# A minibinder for a sulfur carrier protein, side chain by side chain

Our starting design is a 72-residue minibinder that lays a four-stranded sheet against its target, the molybdopterin synthase sulfur carrier subunit from Betaproteobacteria. Every structure and every change in binding described here is predicted, not measured.

Target sequence: MKIQLRFFAALREKLGVSQESIDIPDDIKTIDDLKNYLCKRNALWSEVLAGNQVIRCALNQVMVDSSTPLSDDAEVAFFPPVTGG

Starting binder: GPPLLVFIVARTPGLLAWVDVNGGEASVNVIYADESPRMLRRIRRAVRRGRRLLRRIDPDADIEVNFFRDDQ

Co-folded model of the target and the binder:
């Protein structure tokens, strides 16, 4: 399954990645599963995505809860809490 | 990594918009609750403010505008 990743704000800064196309195993079914899969990359990814910080997500430009099923060629965007000014 | 610059340009019930500058990448980002005429006017104002702010920061930046619907 091919997924298009997007990262915004502090997530983009911390990870050094704004967007990435990935192929994921068939057993990755939901956005939660995808987050857990990405956390296994290394300690930085785990700290940024699985920390105590609430992370919001979108599937194909619609904000969704993380239990939402993935589809092939979907775009998944991750947002930290947006604070400032 | 390069410095991050984040500015909120709108935060009201049903609308959150911000600008995001990281290196040579600049974007205006909008999360919106509905497509009512009032909301569309608010979105247009937020995008205009975001673009104006980004042009002050980096006049030559390519500006991406991203929209995310939040029905909840």
């Amino acid at each position: 399954m091919k997924i298009q990743l997007r990262f915004f704000a502090a997530l983009r800064e911390k990870l050094g990645v704004s967007q990435e196309s990935i192929d994921i195993p068939d057993d990755i079914k939901t956005i939660d599963d995808l987050k857990n899969y990405l956390c296994k990359r290394n300690a930085l990814w785990s700290e940024v995505l699985a920390g105590n910080q609430v992370i919001r997500c979108a599937l194909n430009q619609v904000m969704v809860d993380s239990s939402t099923p993935l589809s092939d060629d979907a775009e998944v965007a991750f947002f930290p809490p947006v604070t400032g000014g | 990594g390069p410095p991050l610059l984040v500015f909120i340009v709108a935060r009201t019930p049903g609308l959150l918009a911000w600008v995001d500058v990281n290196g040579g990448e600049a974007s205006v980002n909008v999360i919106y609750a509905d497509e009512s005429p009032r909301m569309l006017r608010r979105i247009r104002r937020a995008v205009r403010r975001g673009r104006r702010l980004l042009r002050r920061i980096d006049p030559d930046a390519d500006i991406e505008v991203n929209f995310f619907r939040d029905d909840q």

The binder's Phe68 sits among target Phe8, Ala58, Gln61, Met63, Ala77 and Phe79, while its Trp18 and Ile31 add hydrophobic contact. The backbone of binder Arg69 hydrogen-bonds to that of target Gln61 and Met63. Salt bridges join binder Asp20 and Glu25 to target Arg12, binder Glu64 to target Arg6, and binder Asp70 to target Arg56.

Each trial mutates the baseline, meaning the best binder so far, and is compared with it. From here on, target residues are always labelled as such; the others belong to the binder.

## The first and fourth strands and the tail

Q: What happens with arginine in place of Ile8?

A: Predicted affinity falls. Isoleucine rests against target Val82 and Gly84, whereas arginine only grazes target Thr83 and Gly84. A long, charged side chain seems a poor match for this uncharged stretch of loop.

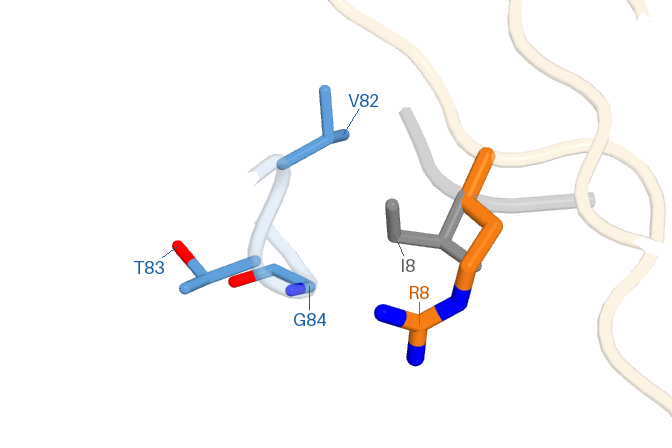
Arginine in place of Ile8, near target Val82, Thr83 and Gly84, with the old side chain gray, the new one orange and target residues blue. Each close-up shows one of several predicted models, with close polar atoms joined by dashes; some don't hold up in repeat predictions, and the text doesn't count them.

Q: How does the binder fare with isoleucine in place of Glu64?

A: It ranks lower. Glutamate forms a salt bridge with target Arg6, and isoleucine finds no lasting contact. The missing charge pair is the likely cost.

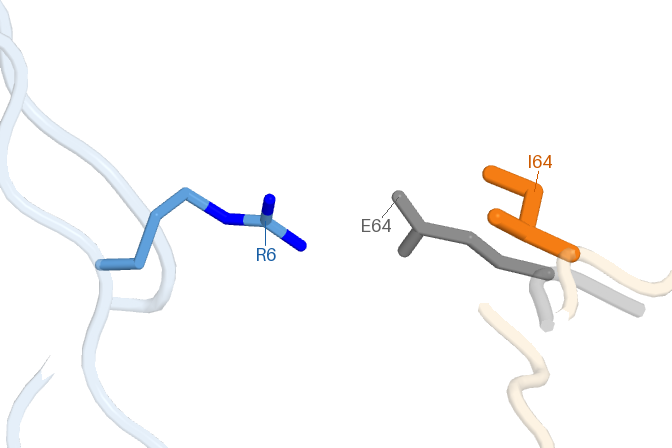
Isoleucine in place of Glu64, with target Arg6.

Q: What about phenylalanine in place of Gln72, at the tip of the tail?

A: Predicted affinity decreases sharply. Gln72 has no stable contact to lose, yet the variant cannot be placed reliably on the target. The contacts do not explain this result.

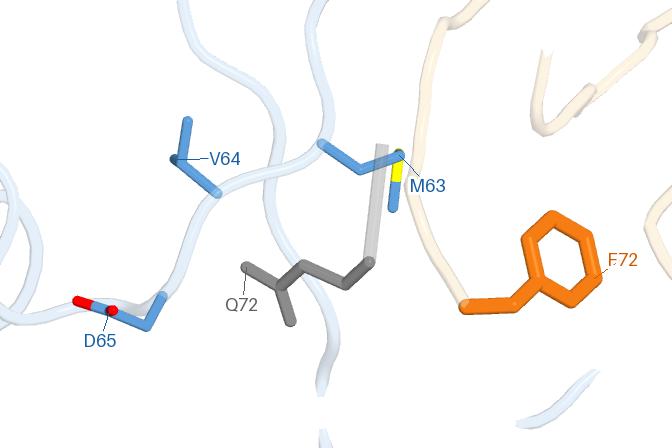
Phenylalanine in place of Gln72, overlaid on the baseline's pose, with target Met63, Val64 and Asp65.

Q: What would you expect from isoleucine in place of Asn66?

A: Predicted affinity is lower. Asparagine lies against target Phe8, and with isoleucine the binding position becomes uncertain. An aromatic neighbour does not guarantee that a hydrophobic residue fits; asparagine's shape or polar amide may matter here.

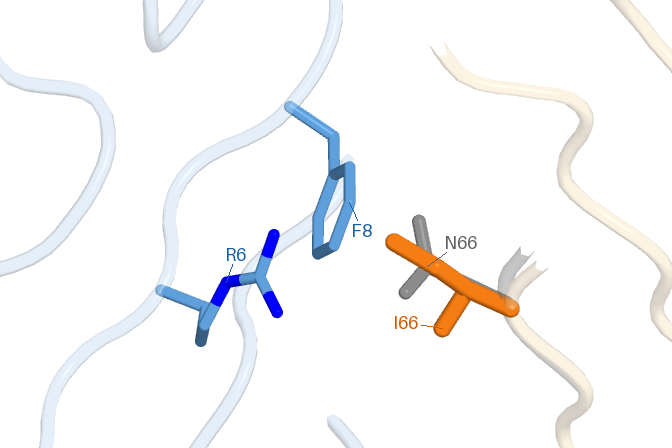
Isoleucine in place of Asn66, with target Arg6 and Phe8.

## Across the face of the sheet

Q: What follows from tyrosine in place of Trp18, together with glutamate in place of Asp20?

A: The variant ranks far lower. In the baseline, Trp18 covers target Phe79 and Val82, while Asp20 hydrogen-bonds to the backbone of target Ala9 and pairs with target Arg12. The variant yields no dependable complex, and this trial cannot divide the loss between its two mutations.

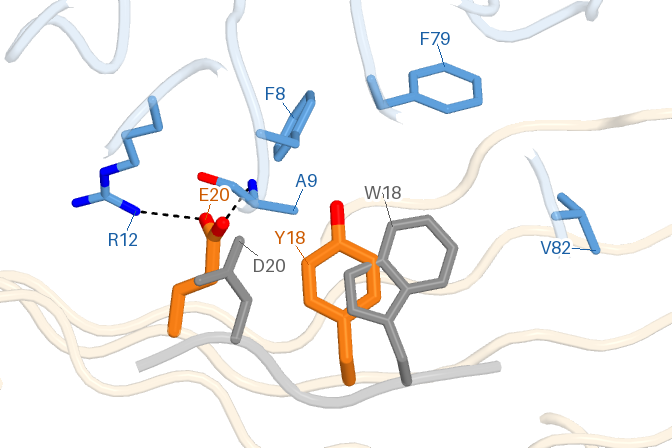
Tyrosine in place of Trp18 and glutamate in place of Asp20, with target Phe8, Ala9, Arg12, Phe79 and Val82.

Q: And methionine in place of Leu4, with asparagine in place of Arg11?

A: Predicted affinity falls steeply. Leu4 touches target Ala9, Ala10 and Glu13, and Arg11 hydrogen-bonds to the backbone of target Val82. Asparagine may be too short to keep that bond, but with two mutations and an uncertain pose, neither can be singled out.

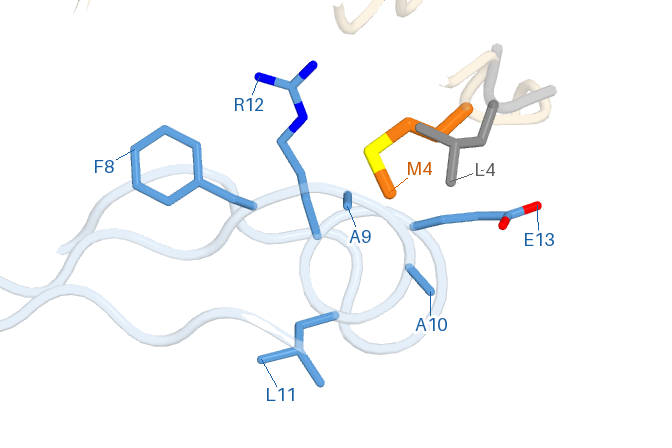
Methionine in place of Leu4, overlaid on the baseline's pose, with target residues Phe8 through Glu13.

Q: What does isoleucine in place of Phe68 do?

A: Predicted affinity is much lower. The phenyl ring occupies a largely hydrophobic pocket that includes target Phe8, Met63 and Phe79, and without it no convincing pose emerges. Isoleucine, shorter and branched near the backbone, probably cannot fill the same space.

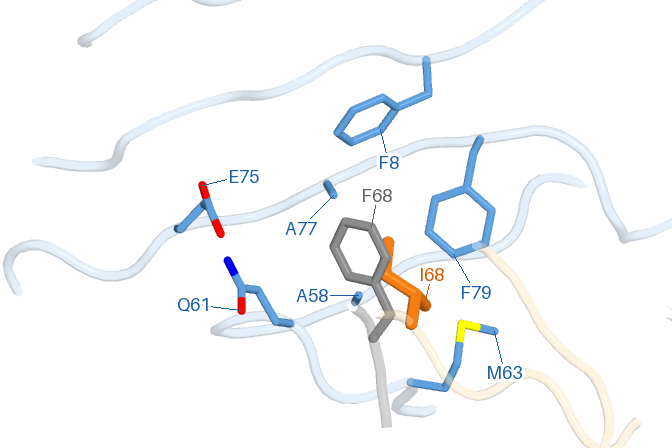
Isoleucine in place of Phe68, with target Phe8, Ala58, Met63, Ala77 and Phe79.

Q: How about histidine in place of Asn22?

A: Predicted affinity is essentially unchanged. Asparagine only brushes target Arg12 and Glu13, while histidine settles against that arginine. The closer contact brings no evident advantage, so the starting design remains the baseline.

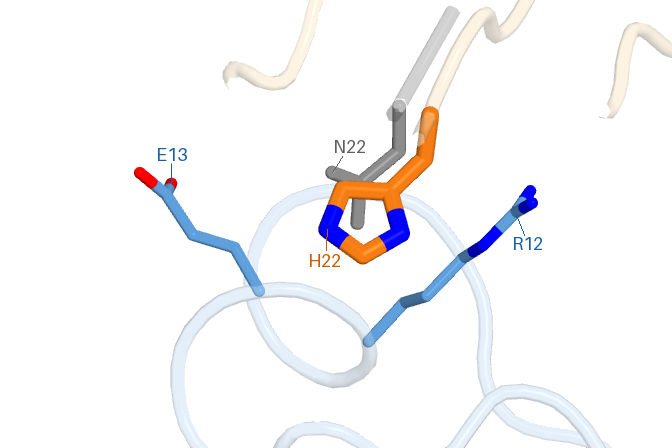
Histidine in place of Asn22, with target Arg12 and Glu13.

Q: Where does the binder rank with isoleucine in place of Trp18?

A: It ranks lower. Tryptophan's broad ring spans target Phe79 and Val82, and the smaller isoleucine presumably covers less of that surface. The variant's placement is too doubtful to confirm this.

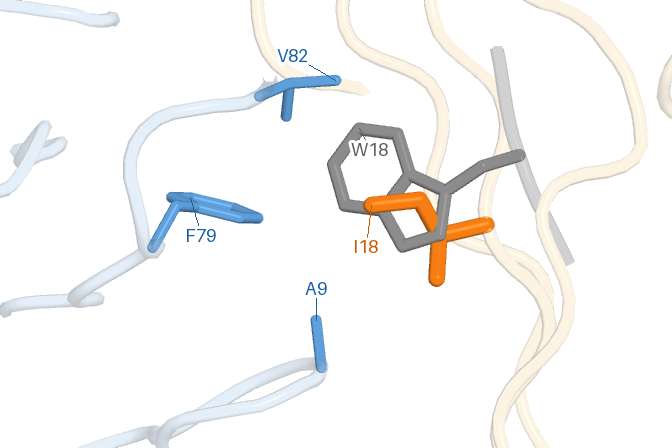
Isoleucine in place of Trp18, with target Ala9, Phe79 and Val82.

Q: What comes of asparagine in place of Glu25, plus histidine in place of Asn66?

A: Predicted affinity decreases. One mutation removes the charge that Glu25 offers target Arg12, and the other enlarges a residue lying on target Phe8. Either could contribute, and there is no reliable bound structure to inspect.

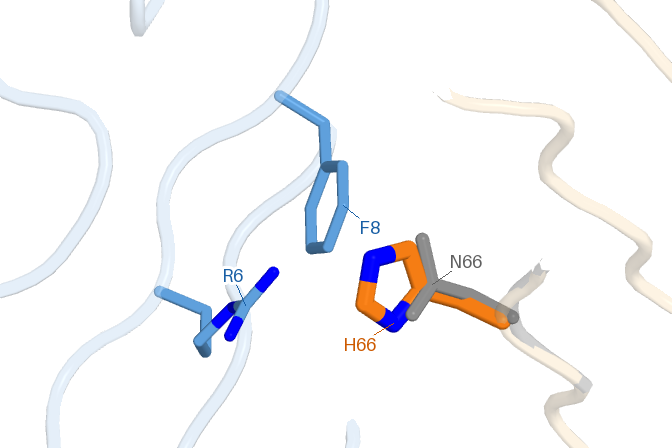
Histidine in place of Asn66, with target Arg6 and Phe8.

Q: What about leucine in place of Ile8, with glutamine in place of Asn22?

A: Predicted affinity rises, and both mutations enter the baseline. Their own contacts are faint: Leu8 skims target Val82, and Gln22 skims target Arg12. Elsewhere, however, Leu4 gains contact with target Arg12, Trp18 with target Phe8, and Ile31 with target Phe79. The sheet may be seated a little differently, though we cannot tell which mutation is responsible.

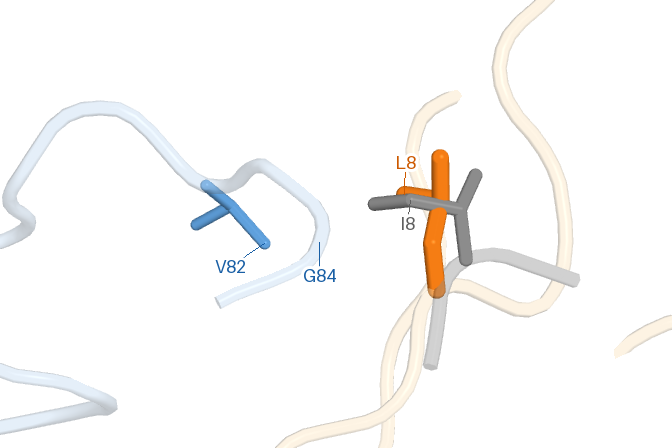
Leucine in place of Ile8, with target Val82 and Gly84.

## The hydrophobic pocket and the patch around target Arg12

Q: On this baseline, what happens with methionine in place of Phe68?

A: The variant ranks far lower. Phe68 still occupies its pocket in the baseline, but with methionine the complex is poorly defined. A flexible hydrophobic chain apparently cannot stand in for a flat ring beside target Phe8 and Phe79.

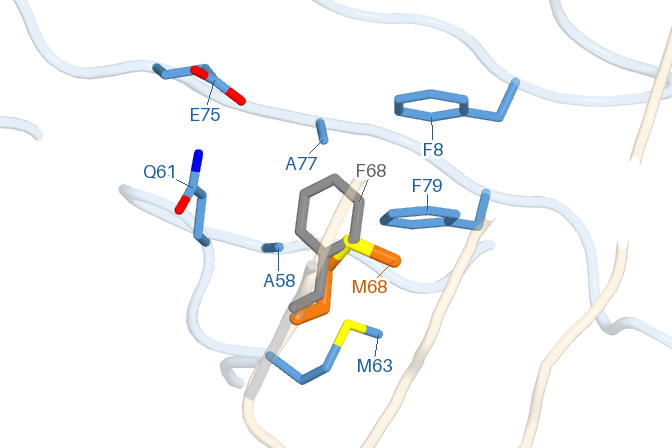
Methionine in place of Phe68, with target Phe8, Ala58, Met63, Ala77 and Phe79.

Q: What would you expect from tyrosine in place of Asp20 and glutamate in place of Ile31?

A: Predicted affinity decreases greatly. In this baseline, Asp20 bonds to the backbone of target Ala9 and leans on target Arg12, while Ile31 meets target Met63 and Phe79. The variant has no trustworthy pose. A bulky ring at the polar site or a charge on the hydrophobic patch could each account for the loss.

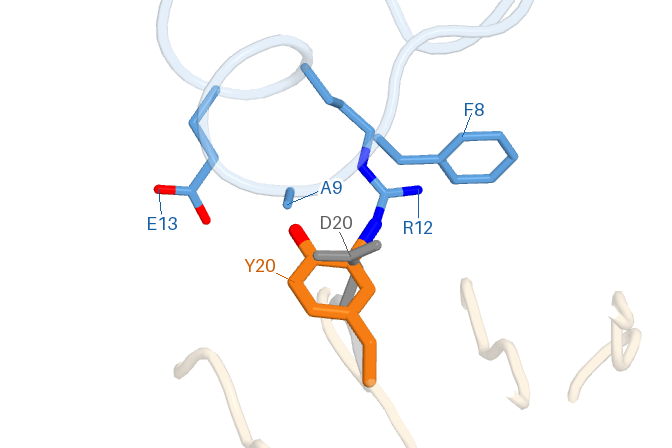
Tyrosine in place of Asp20, with target Phe8, Ala9, Arg12 and Glu13.

Q: How does leucine in place of Phe68 compare?

A: Predicted affinity is far lower. The ring's pocket contacts again give way to an uncertain placement. Isoleucine, methionine and leucine all behave alike here, suggesting that the pocket depends on phenylalanine's size and aromatic shape as well as its hydrophobicity.

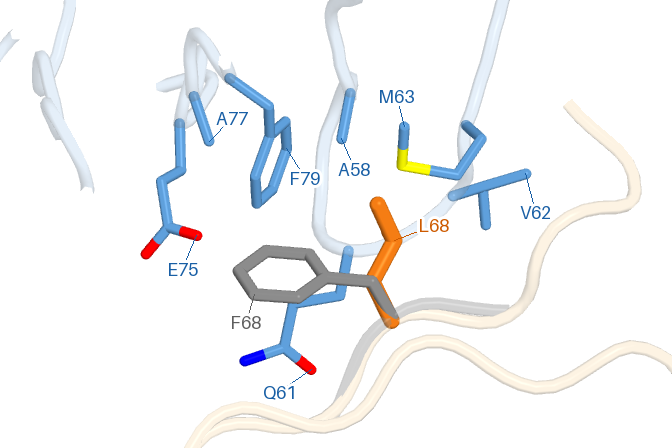
Leucine in place of Phe68, overlaid on the baseline's pose, with target Ala58, Gln61, Met63, Ala77 and Phe79.

Q: What does aspartate in place of Leu4 do?

A: Predicted affinity falls. Leucine lies along target Arg12 and Glu13, but aspartate holds on to neither. It offers less nonpolar surface and may be repelled by the target's glutamate. Gln22 gains closer contact with target Arg12, and Glu25 a hydrogen bond to target Ser18, but these evidently do not compensate.

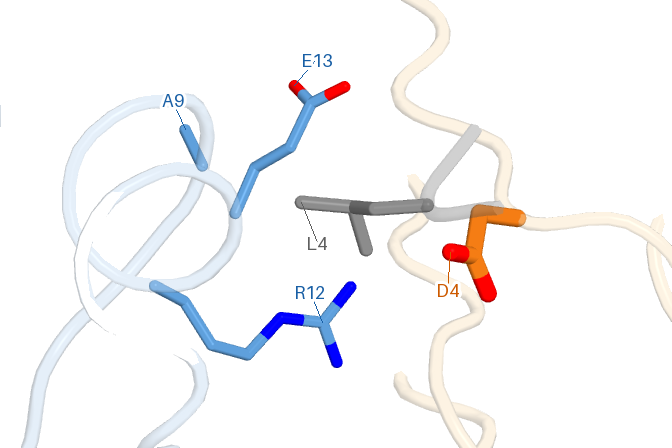
Aspartate in place of Leu4, with target Ala9, Arg12 and Glu13.

Q: What about glutamate in place of Asp20, on its own?

A: Predicted affinity increases greatly, and the mutation joins the baseline. Glutamate keeps the hydrogen bond to the backbone of target Ala9, makes a salt bridge with target Arg12 and rests against target Phe8. Gln22 also gains a hydrogen bond to target Arg12. The extra methylene plausibly lets the acid reach both polar partners comfortably.

Recall that this mutation ranks far lower when paired with tyrosine in place of Trp18. That casts suspicion on the tyrosine or the combination, although the two trials have different baselines.

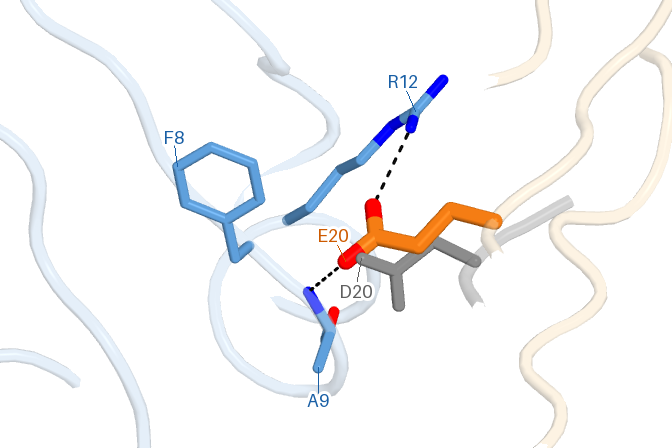
Glutamate in place of Asp20, with target Phe8, Ala9 and Arg12.

## Around target Val62 and Met63

Q: What happens with proline in place of Asp71?

A: Predicted affinity is much higher, and this variant becomes the baseline. Aspartate has no persistent partner, whereas proline sits against target Val62. Elsewhere, Asn66 gains a hydrogen bond to target Arg6. Besides adding nonpolar contact, proline restricts the backbone, which may steady the tail just beyond the fourth strand.

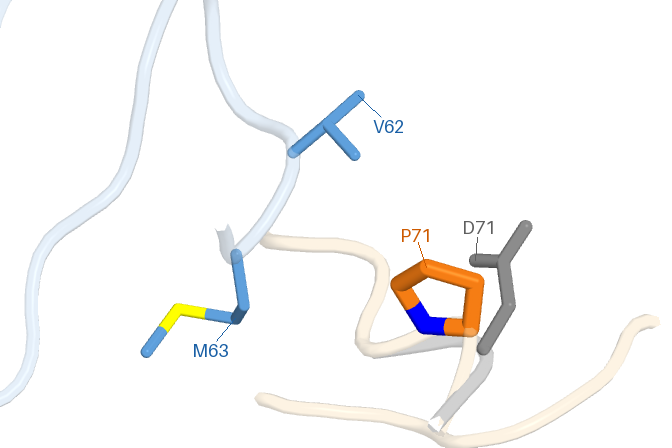
Proline in place of Asp71, with target Val62 and Met63.

Q: How does the binder fare with phenylalanine in place of Ile31?

A: It ranks lower, so the baseline stands. Both side chains touch target Met63 and Phe79, but in the variant Val6 loses contact with target Ala9. The larger ring gains no new partner and may nudge the sheet out of position.

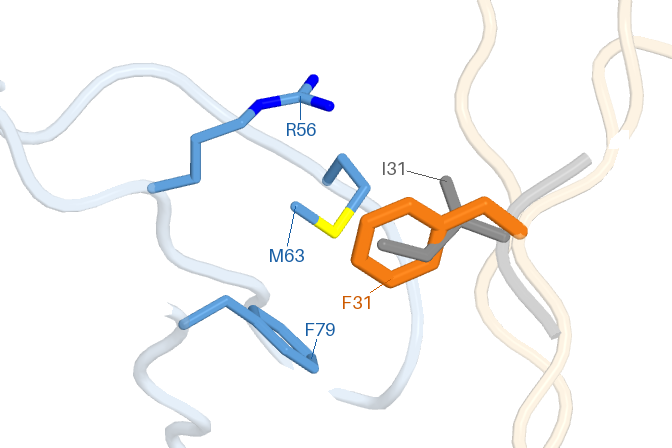
Phenylalanine in place of Ile31, with target Arg56, Met63 and Phe79.

## The whole interface

The best design carries leucine in place of Ile8, glutamate in place of Asp20, glutamine in place of Asn22 and proline in place of Asp71. It ranks far higher than the start, and its interface is predicted with confidence.

Final binder: GPPLLVFLVARTPGLLAWVEVQGGEASVNVIYADESPRMLRRIRRAVRRGRRLLRRIDPDADIEVNFFRDPQ

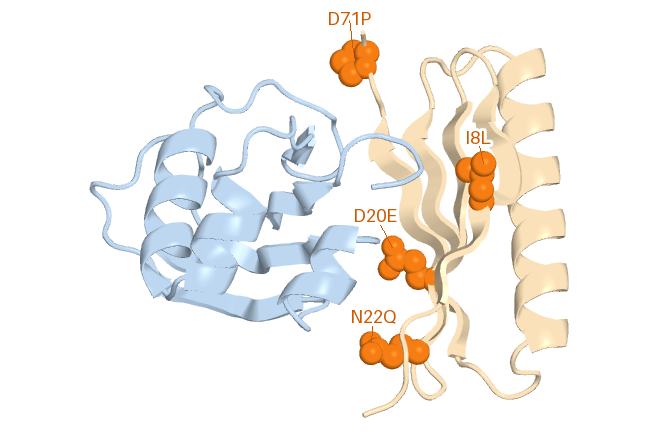
The final complex, with the target pale blue, the binder pale orange and side chains that differ from the start as orange spheres.

What does this target want from a binder? The predictions favor a hydrophobic centre against target Phe8, Met63 and Phe79: phenylalanine at binder position 68, a broad tryptophan at 18 and a compact isoleucine at 31. Beside it, the best design keeps Arg69's backbone bonded to target Gln61 and Met63, with Pro71 against target Val62.

Around that centre, the predictions favor acidic and polar partners for the target's arginines: Glu20 and Gln22 for target Arg12, Glu64 and Asn66 for target Arg6, and Asp70, which no trial varies, for target Arg56. Reach appears to matter as well as charge, since glutamate outranks aspartate at position 20 when changed alone.

They disfavor aliphatic replacements for Phe68 or Trp18, isoleucine at 64 or 66, phenylalanine at 31 or 72, and charged side chains such as aspartate at 4 or arginine at 8, two positions where the best design has leucine.